A nanobody against a bacterial DUF7689 domain

The nanobody covers a patch of a bacterial DUF7689 domain-containing protein formed by several strands, a short helix and the neighbouring loops. This surface mixes methionines and other nonpolar side chains with charged groups and exposed backbone. All structures and binding effects described here come from computation and would have to be checked by experiment.

Target sequence: MESLVEVFGGLDYEPCGNNGLESGFEKIALYERDGRFEHAALQTSTGRWRSKMGEGPVIEHPSPESLADGMYGNPTILMRRRRG

Starting nanobody: QVQLQESGGGLVEAGGSLRLSCLGSGLSLKTYPVGWFRQAPGKEREFVASINKKGTTTNYADSVKGRFTISRDNAKNTVYLQMSSLKPEDTAVYYCAGKRRGYNPVWGQGTQVTVSS

The two are predicted to dock like this:
């Protein structure tokens, strides 16, 4: 997980403390299981979230917690960046 | 072969109840976290509810909290969605899906739920 935080830092993301919609920012939630990265969910402009389920469809969900302790483990890291 | 099969859908009046089942066939669901999802015509598929493999953690979309309950019966290789106080906006095709580490998600074929006013 630490090296993945550095990768997203190189894309101008910084850690953040909440999953709420913040004006001028876009957010991602990084999911892990057993200390390994499993999935990233993307925050939409309405504050809802999207996840791609393998080769299957994009799934909309209200929060990163919707998928917690489940198919992709837990959303343990939130990051944000300025909308370009 | 992907072997999840949803059942229990149908037409029901608003305020009614239905129980959906997600049966594993050729697949042992006890090793899978499972979710229920739904898709109305012209809309994205959306999360409804999820349950971890042990059944100790459940999550719900805000729009269904207090009305829907996800559960599992590993002896029957089945995950359920009990739906109560149904509303017309709950009308959709309901899908179950499971995903474990290192494998692609498995999806069922879907079951139609139609709630009339």
């Amino acid at each position: 997980m630490e090296s993945l935080v550095e990768v997203f830092g190189g894309l101008d993301y910084e850690p953040c403390g909440n999953n709420g919609l913040e004006s001028g920012f876009e957010k991602i939630a990084l999911y892990e299981r057993d200390g390994r990265f499993e999935h990233a969910a993307l925050q939409t402009s309405t504050g809802r979230w999207r996840s791609k389920m393998g080769e299957g469809p994009v799934i909309e969900h209200p929060s990163p917690e919707s998928l917690a302790d489940g198919m992709y483990g837990n959303p343990t890291i939130l990051m944000r960046r300025r909308r370009g | 072969q992907v072997q999840l099969q949803e059942s229990g859908g149908g037409l029901v009046e608003a305020g009614g109840s239905l129980r959906l089942s997600c049966l594993g066939s050729g697949l042992s669901l006890k090793t899978y976290p499972v979710g229920w999802f739904r898709q109305a015509p012209g809309k994205e598929r959306e999360f409804v509810a999820s349950i971890n493999k042990k059944g100790t953690t459940t999550n719900y979309a805000d729009s269904v909290k207090g009305r829907f309950t996800i559960s599992r019966d590993n002896a029957k290789n089945t995950v359920y969605l009990q739906m109560s106080s149904l509303k017309p906006e709950d009308t959709a095709v309901y899908y179950c899906a499971g995903k474990r580490r290192g494998y692609n998600p498995v999806w069922g074929q879907g079951t139609q739920v139609t709630v009339s006013s």

Residues are numbered sequentially along each chain, not by an antibody scheme. Edits are always in the binder. Each design is compared with the template, the best design up to that point, and its edits are carried forward only if it becomes the new template.

What does G35I, which gives a CDR1 glycine a branched nonpolar side chain, do?

Result: Predicted affinity increases greatly, and this design becomes the template. Gly35 only grazes the target's Met71, whereas isoleucine rests against it, probably filling space beside that nonpolar side chain. The binder's Phe37 meanwhile trades contact with Met71 for the target's Pro57.

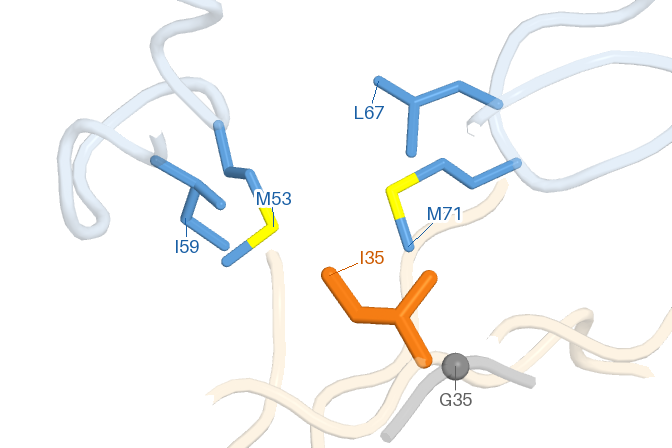
G35I near the target's Met53, Ile59, Leu67 and Met71, with the old side chain gray, the new one orange and target residues blue. Each close-up shows one of several predicted models, with close polar atoms joined by dashes; only those that persist from model to model count as bonds in the text.

How does K99R, an exchange of positive residues in CDR3, fare?

Result: It is predicted to be harmless but no real gain, so Lys99 stays. Both side chains lie against the target's Met71 and Tyr72. Arginine adds a salt bridge to the target's Glu38 and a hydrogen bond to the Met71 backbone. These gains may be offset because it approaches the target's positive Arg33 and the binder's Arg101 loses a contact with Glu38.

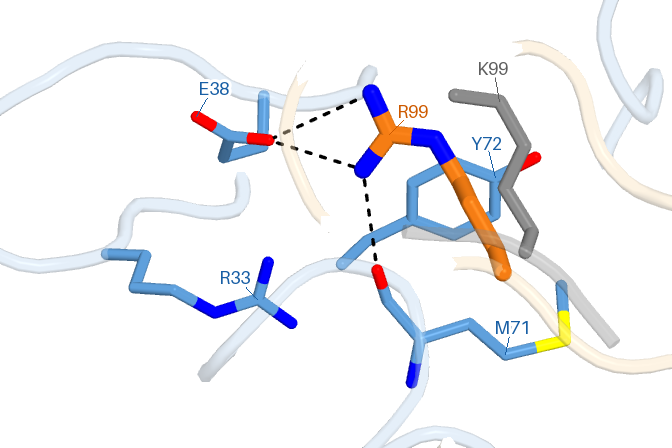
K99R with the target's Arg33, Glu38, Met71 and Tyr72.

What happens with S50I/T57I, which puts isoleucine at two CDR2 positions?

Result: Predicted affinity decreases sharply. Ser50 hydrogen bonds to the backbone of the target's Ser66, while Ile50 merely brushes that residue and its neighbours. Ile57 still touches the target's Asp69 but cannot make threonine's hydrogen bond to it. Polar contacts seem to be given up for little new packing, though either edit could be responsible.

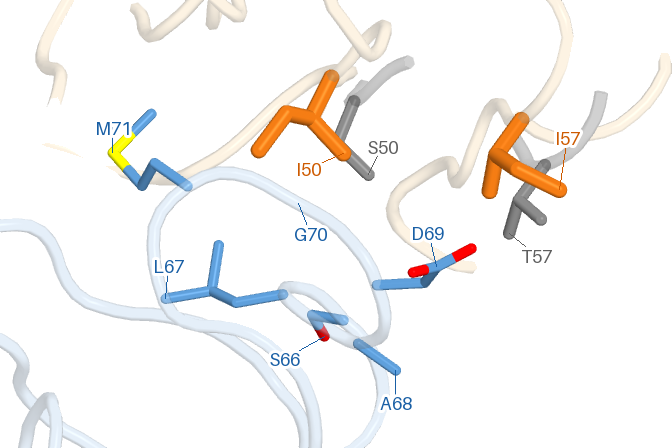
S50I/T57I beside the target's stretch from Ser66 to Met71.

What is the effect of T57D, an acidic residue in CDR2?

Result: The edit is predicted to be very harmful, and no reliable binding arrangement emerges. The template's Thr57 touches and hydrogen bonds to the target's Asp69. Aspartate would probably replace that bond with repulsion between negative charges.

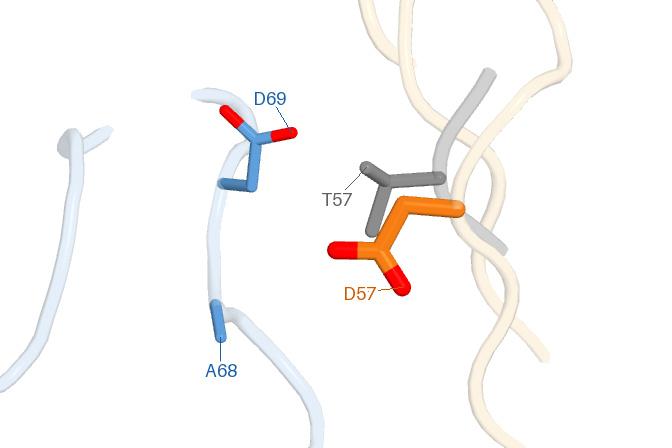
T57D with the target's Ala68 and Asp69.

How does the complex respond to N59D, which turns a CDR2 amide into an acid?

Result: Predicted affinity decreases steeply, with the binder's placement left uncertain. Asn59 sits against the target's Ser66 and hydrogen bonds to the backbone of its Ala68. Aspartate has much the same shape but cannot donate a side-chain hydrogen bond, and it would bring negative charge near the target's Glu65 and Asp69. Either could explain the loss.

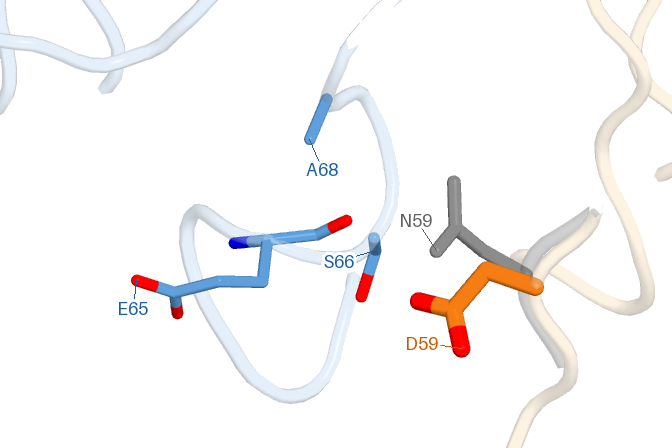
N59D with the target's Glu65, Ser66 and Ala68.

What comes of T57K/P105N, one edit in CDR2 and one in CDR3?

Result: The pair is predicted to be strongly harmful. Lys57 lies along the target's Ala68 and Asp69, but loses threonine's hydrogen bond and forms no salt bridge despite the opposite charge. Asn105 exchanges proline's packing against the target's Met53 for a hydrogen bond to that residue's backbone. The binder's Asn59 also switches its hydrogen bond from the target's Ala68 to Glu65. The cost cannot be assigned to one edit.

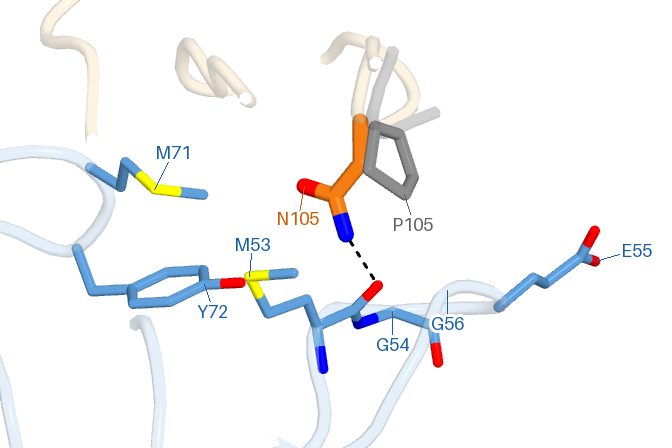
P105N with the target's Met53 to Gly56, Met71 and Tyr72.

Where does I35G/K99R, with glycine in CDR1 and arginine in CDR3, leave the binder?

Result: Predicted affinity decreases. Arg99 again bonds to the target's Glu38 and the backbone of its Met71, but Gly35 hardly reaches Met71. Since K99R alone is about neutral on this template, removing the isoleucine is the likely cause.

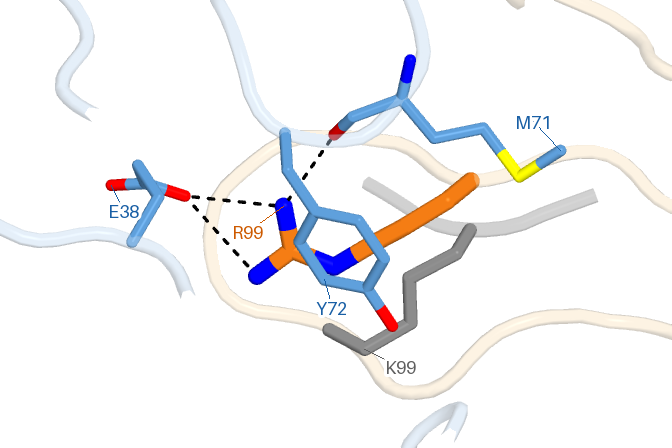
K99R with the target's Glu38, Met71 and Tyr72.

What does an aromatic ring in CDR3, K99F, do?

Result: It is predicted to be very harmful, and the model cannot settle on a bound position. Lysine lays a flexible chain against the target's Met71 and Tyr72 and carries positive charge near its Glu38. A rigid, uncharged ring may suit neither role.

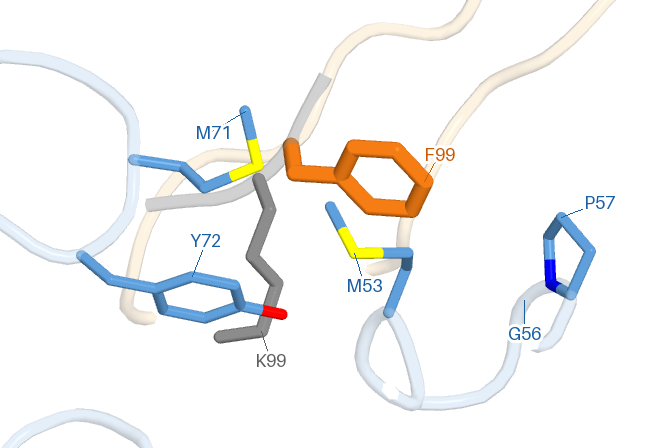
K99F with the target's Met53, Gly56, Pro57, Met71 and Tyr72.

How does P33A/S50L, which changes CDR1 and CDR2 together, fare?

Result: Predicted affinity increases, and both edits enter the template. Ala33 keeps proline's contacts with the target's Gly70 and Met71. Leu50 gives up serine's hydrogen bond to the target's Ser66 but nestles against its Leu67 and Gly70, which the earlier Ile50 only brushes. The binder's Asn59 gains hydrogen bonds to the backbone of the target's Glu65 and Ser66, and the binder's Phe37 reaches the target's Met53. Closer nonpolar fit may help, but this design does not separate the edits.

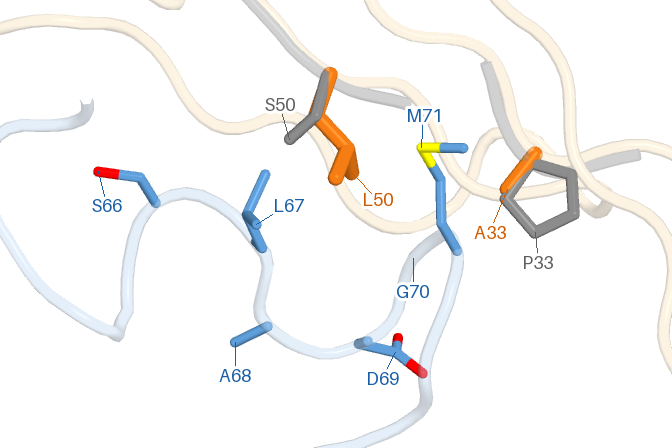
P33A/S50L beside the target's stretch from Ser66 to Met71.

What follows from N52G, which removes a CDR2 side chain?

Result: The edit is predicted to be harmful. Asn52 hydrogen bonds to the target's Asp69, and glycine leaves only a faint contact. Asp69 therefore appears to benefit from this partner as well as the binder's Thr57.

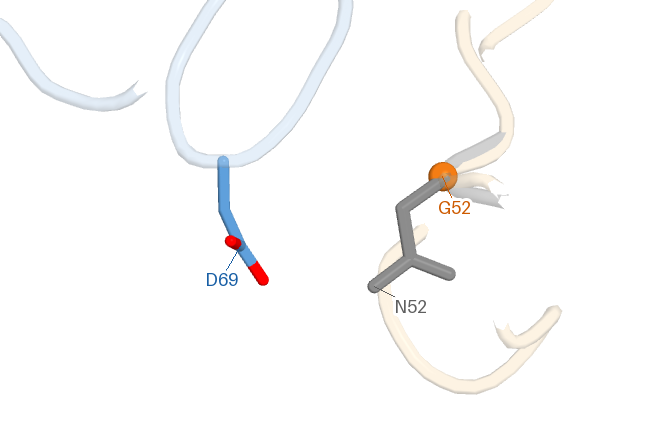
N52G with the target's Asp69.

What is the effect of I35V, which shortens a CDR1 side chain by one carbon?

Result: Predicted affinity decreases greatly. In this template Ile35 touches both Met53 and Met71 of the target, while valine reaches only Met71. Nearby, the binder's Ala33, Phe37 and Ala97 lose contact with the target's Met71, Pro57 and Met53, respectively. The extra carbon seems to help hold the whole nonpolar cluster together.

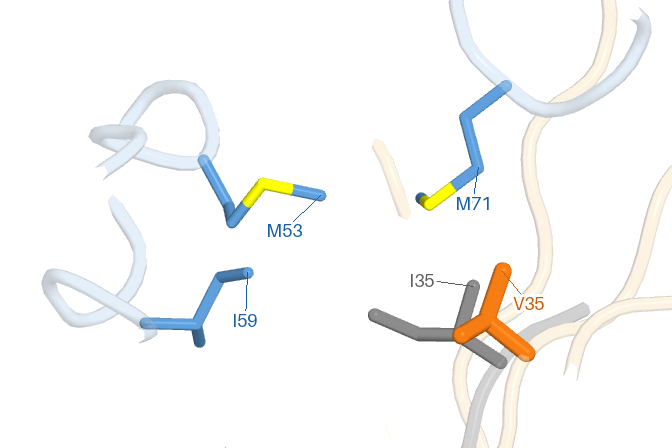
I35V with the target's Met53, Ile59 and Met71.

What happens with I35M/N59F, which places methionine in CDR1 and phenylalanine in CDR2?

Result: The combination is predicted to be severely harmful and yields no dependable complex. Methionine may fit differently from isoleucine against the target's Met53 and Met71. Phenylalanine cannot reproduce Asn59's side-chain hydrogen bonding to the target backbone around Glu65, Ser66 and Ala68. Their separate effects are unknown.

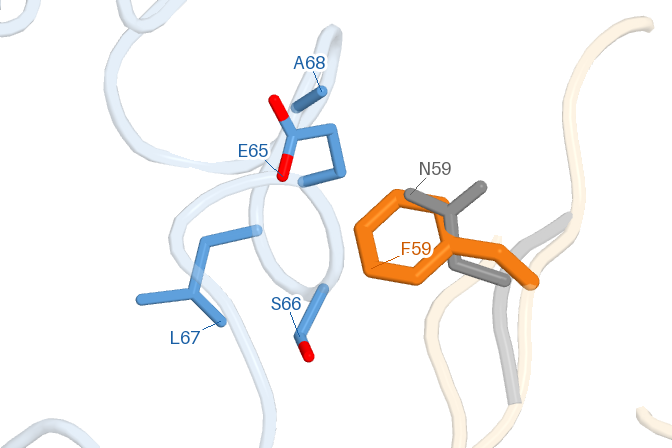
N59F overlaid on the template's pose, with the target's Glu65 to Ala68.

What does K99R do in the template that carries Ala33 and Leu50?

Result: Here it is predicted to be helpful, and Arg99 joins the template. It keeps lysine's contacts with the target's Met71 and Tyr72 and adds the Glu38 salt bridge and Met71 backbone hydrogen bond, still close to the target's Arg33. These are the same contacts as before, so they do not explain the different outcome. One possibility is that the binder's Arg101 has already lost its packing against Glu38, leaving less to sacrifice.

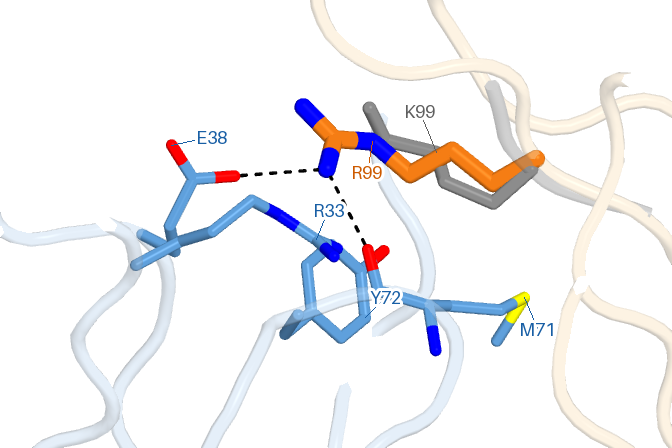
K99R with the target's Arg33, Glu38, Met71 and Tyr72.

How does T57H, a polar ring in CDR2, fare?

Result: Predicted affinity decreases. Histidine still touches the target's Asp69 but hydrogen bonds to the backbone of its Ala68 instead. The binder's Asn59 loses its own bond to Ala68 and its packing against the target's Ser66. The larger ring appears to compete with a neighbour while giving up threonine's bond to Asp69.

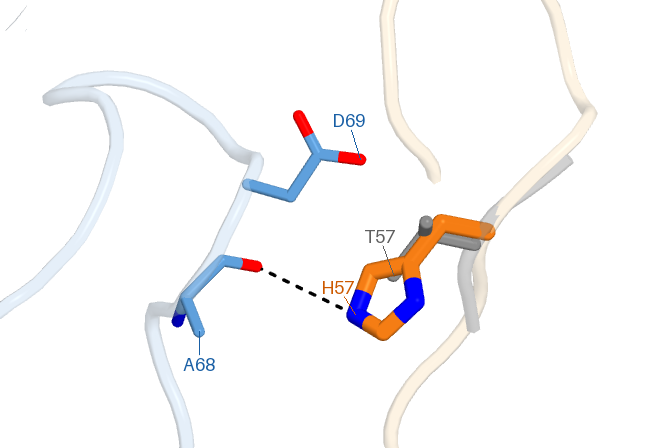
T57H with the target's Ala68 and Asp69.

What comes of R99M, a flexible but uncharged side chain in CDR3?

Result: The edit is predicted to be highly harmful. Methionine contacts the target's Met53 and Met71, but lacks arginine's salt bridge to Glu38, backbone hydrogen bond to Met71 and contact with Tyr72. The binder's Phe37 and Ala97 also lose touch with Met53. Its Arg101 forms a salt bridge to Glu38, but that apparently does not compensate.

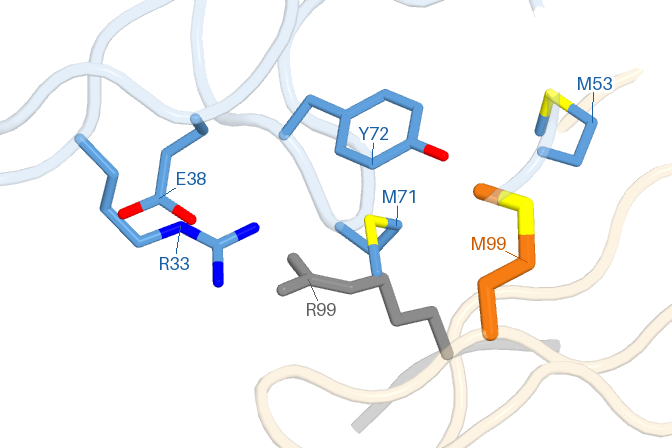
R99M with the target's Arg33, Glu38, Met53, Met71 and Tyr72.

How does the complex respond to L50S/R99Y, with serine in CDR2 and tyrosine in CDR3?

Result: Predicted affinity decreases sharply, and no trustworthy pose is found. Serine is unlikely to match leucine's contacts with the target's Leu67 and Gly70, and tyrosine cannot form a salt bridge to its Glu38. The outcome resembles that of Phe99, although the serine may contribute too.

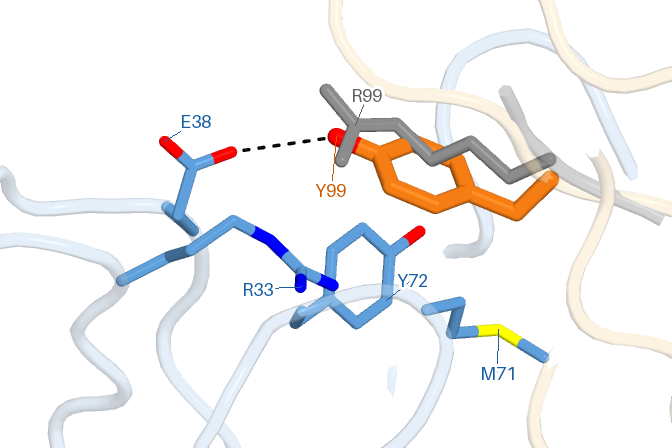
R99Y with the target's Arg33, Glu38, Met71 and Tyr72.

What does S28T, an added methyl group in CDR1, do?

Result: Predicted affinity is essentially unchanged, and the template keeps Ser28. Neither residue makes a lasting contact with the target, which probably explains the indifference.

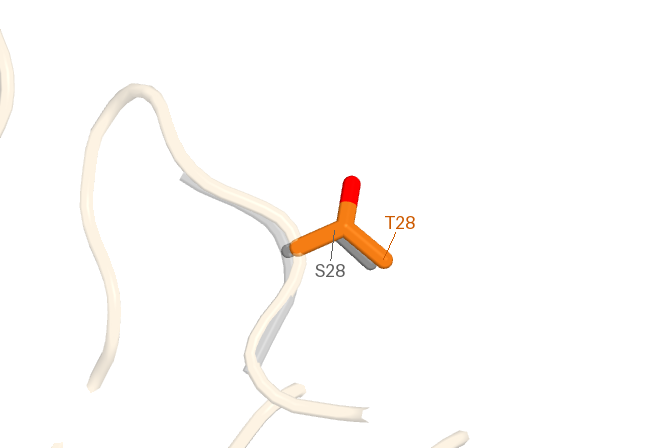
S28T, with no target residue close enough to be drawn.

What is the effect of A33P, which restores the starting proline in CDR1?

Result: It is predicted to be harmful, so Ala33 remains. Both residues touch the target's Gly70 and Met71, so their direct contacts do not explain the difference. With proline, the binder's Ala97 loses contact with the target's Met53, and the binder's Arg101 no longer rests against the target's Asp34. This suggests that alanine contributes in its own right, perhaps by letting the neighbouring CDR3 settle better.

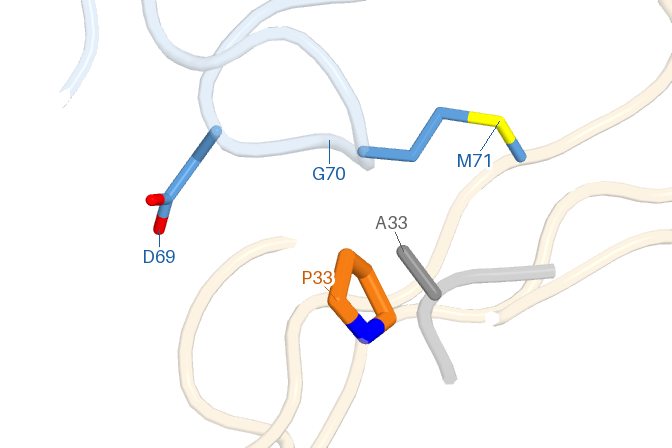
A33P with the target's Asp69, Gly70 and Met71.

The best design overall carries P33A/G35I/S50L/K99R. Its predicted affinity is far higher than that of the starting nanobody, and its interface is modelled with confidence.

Final nanobody: QVQLQESGGGLVEAGGSLRLSCLGSGLSLKTYAVIWFRQAPGKEREFVALINKKGTTTNYADSVKGRFTISRDNAKNTVYLQMSSLKPEDTAVYYCAGRRRGYNPVWGQGTQVTVSS

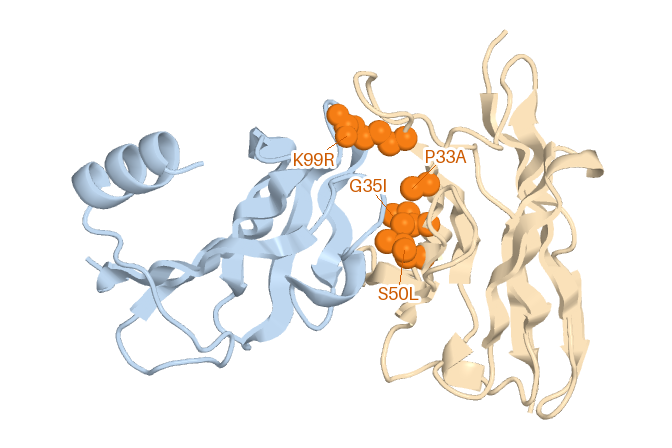
The final complex, with the target pale blue, the binder pale orange and side chains that differ from the start as orange spheres.

What does this target want from a binder? The predictions favor closely fitted nonpolar side chains around its Met53, Leu67, Gly70 and Met71. On the binder, that means isoleucine at 35 rather than glycine or valine, alanine at 33 rather than proline, and leucine at 50, though leucine is never tested alone. The binder's framework, unedited throughout, carries much of the rest: Phe37, Arg45, Phe47 and Trp107 cover the target's stretch from Gly56 to His61, and Glu44 pairs with the target's Arg50.

Around that core, the predictions favor compact, neutral hydrogen-bonding residues in CDR2: Asn52 and Thr57 for the target's Asp69, and Asn59 for the target backbone at Glu65, Ser66 and Ala68. Binder position 99 does best with a long positive side chain that lies against the target's Met71 and Tyr72, and arginine, which also bonds to its Glu38, comes out ahead once Ala33 and Leu50 are present. The binder changes they advise against are acids at 57 or 59, bulkier residues at 57, loss of the side chain at 52, and aromatic or other uncharged residues at 99.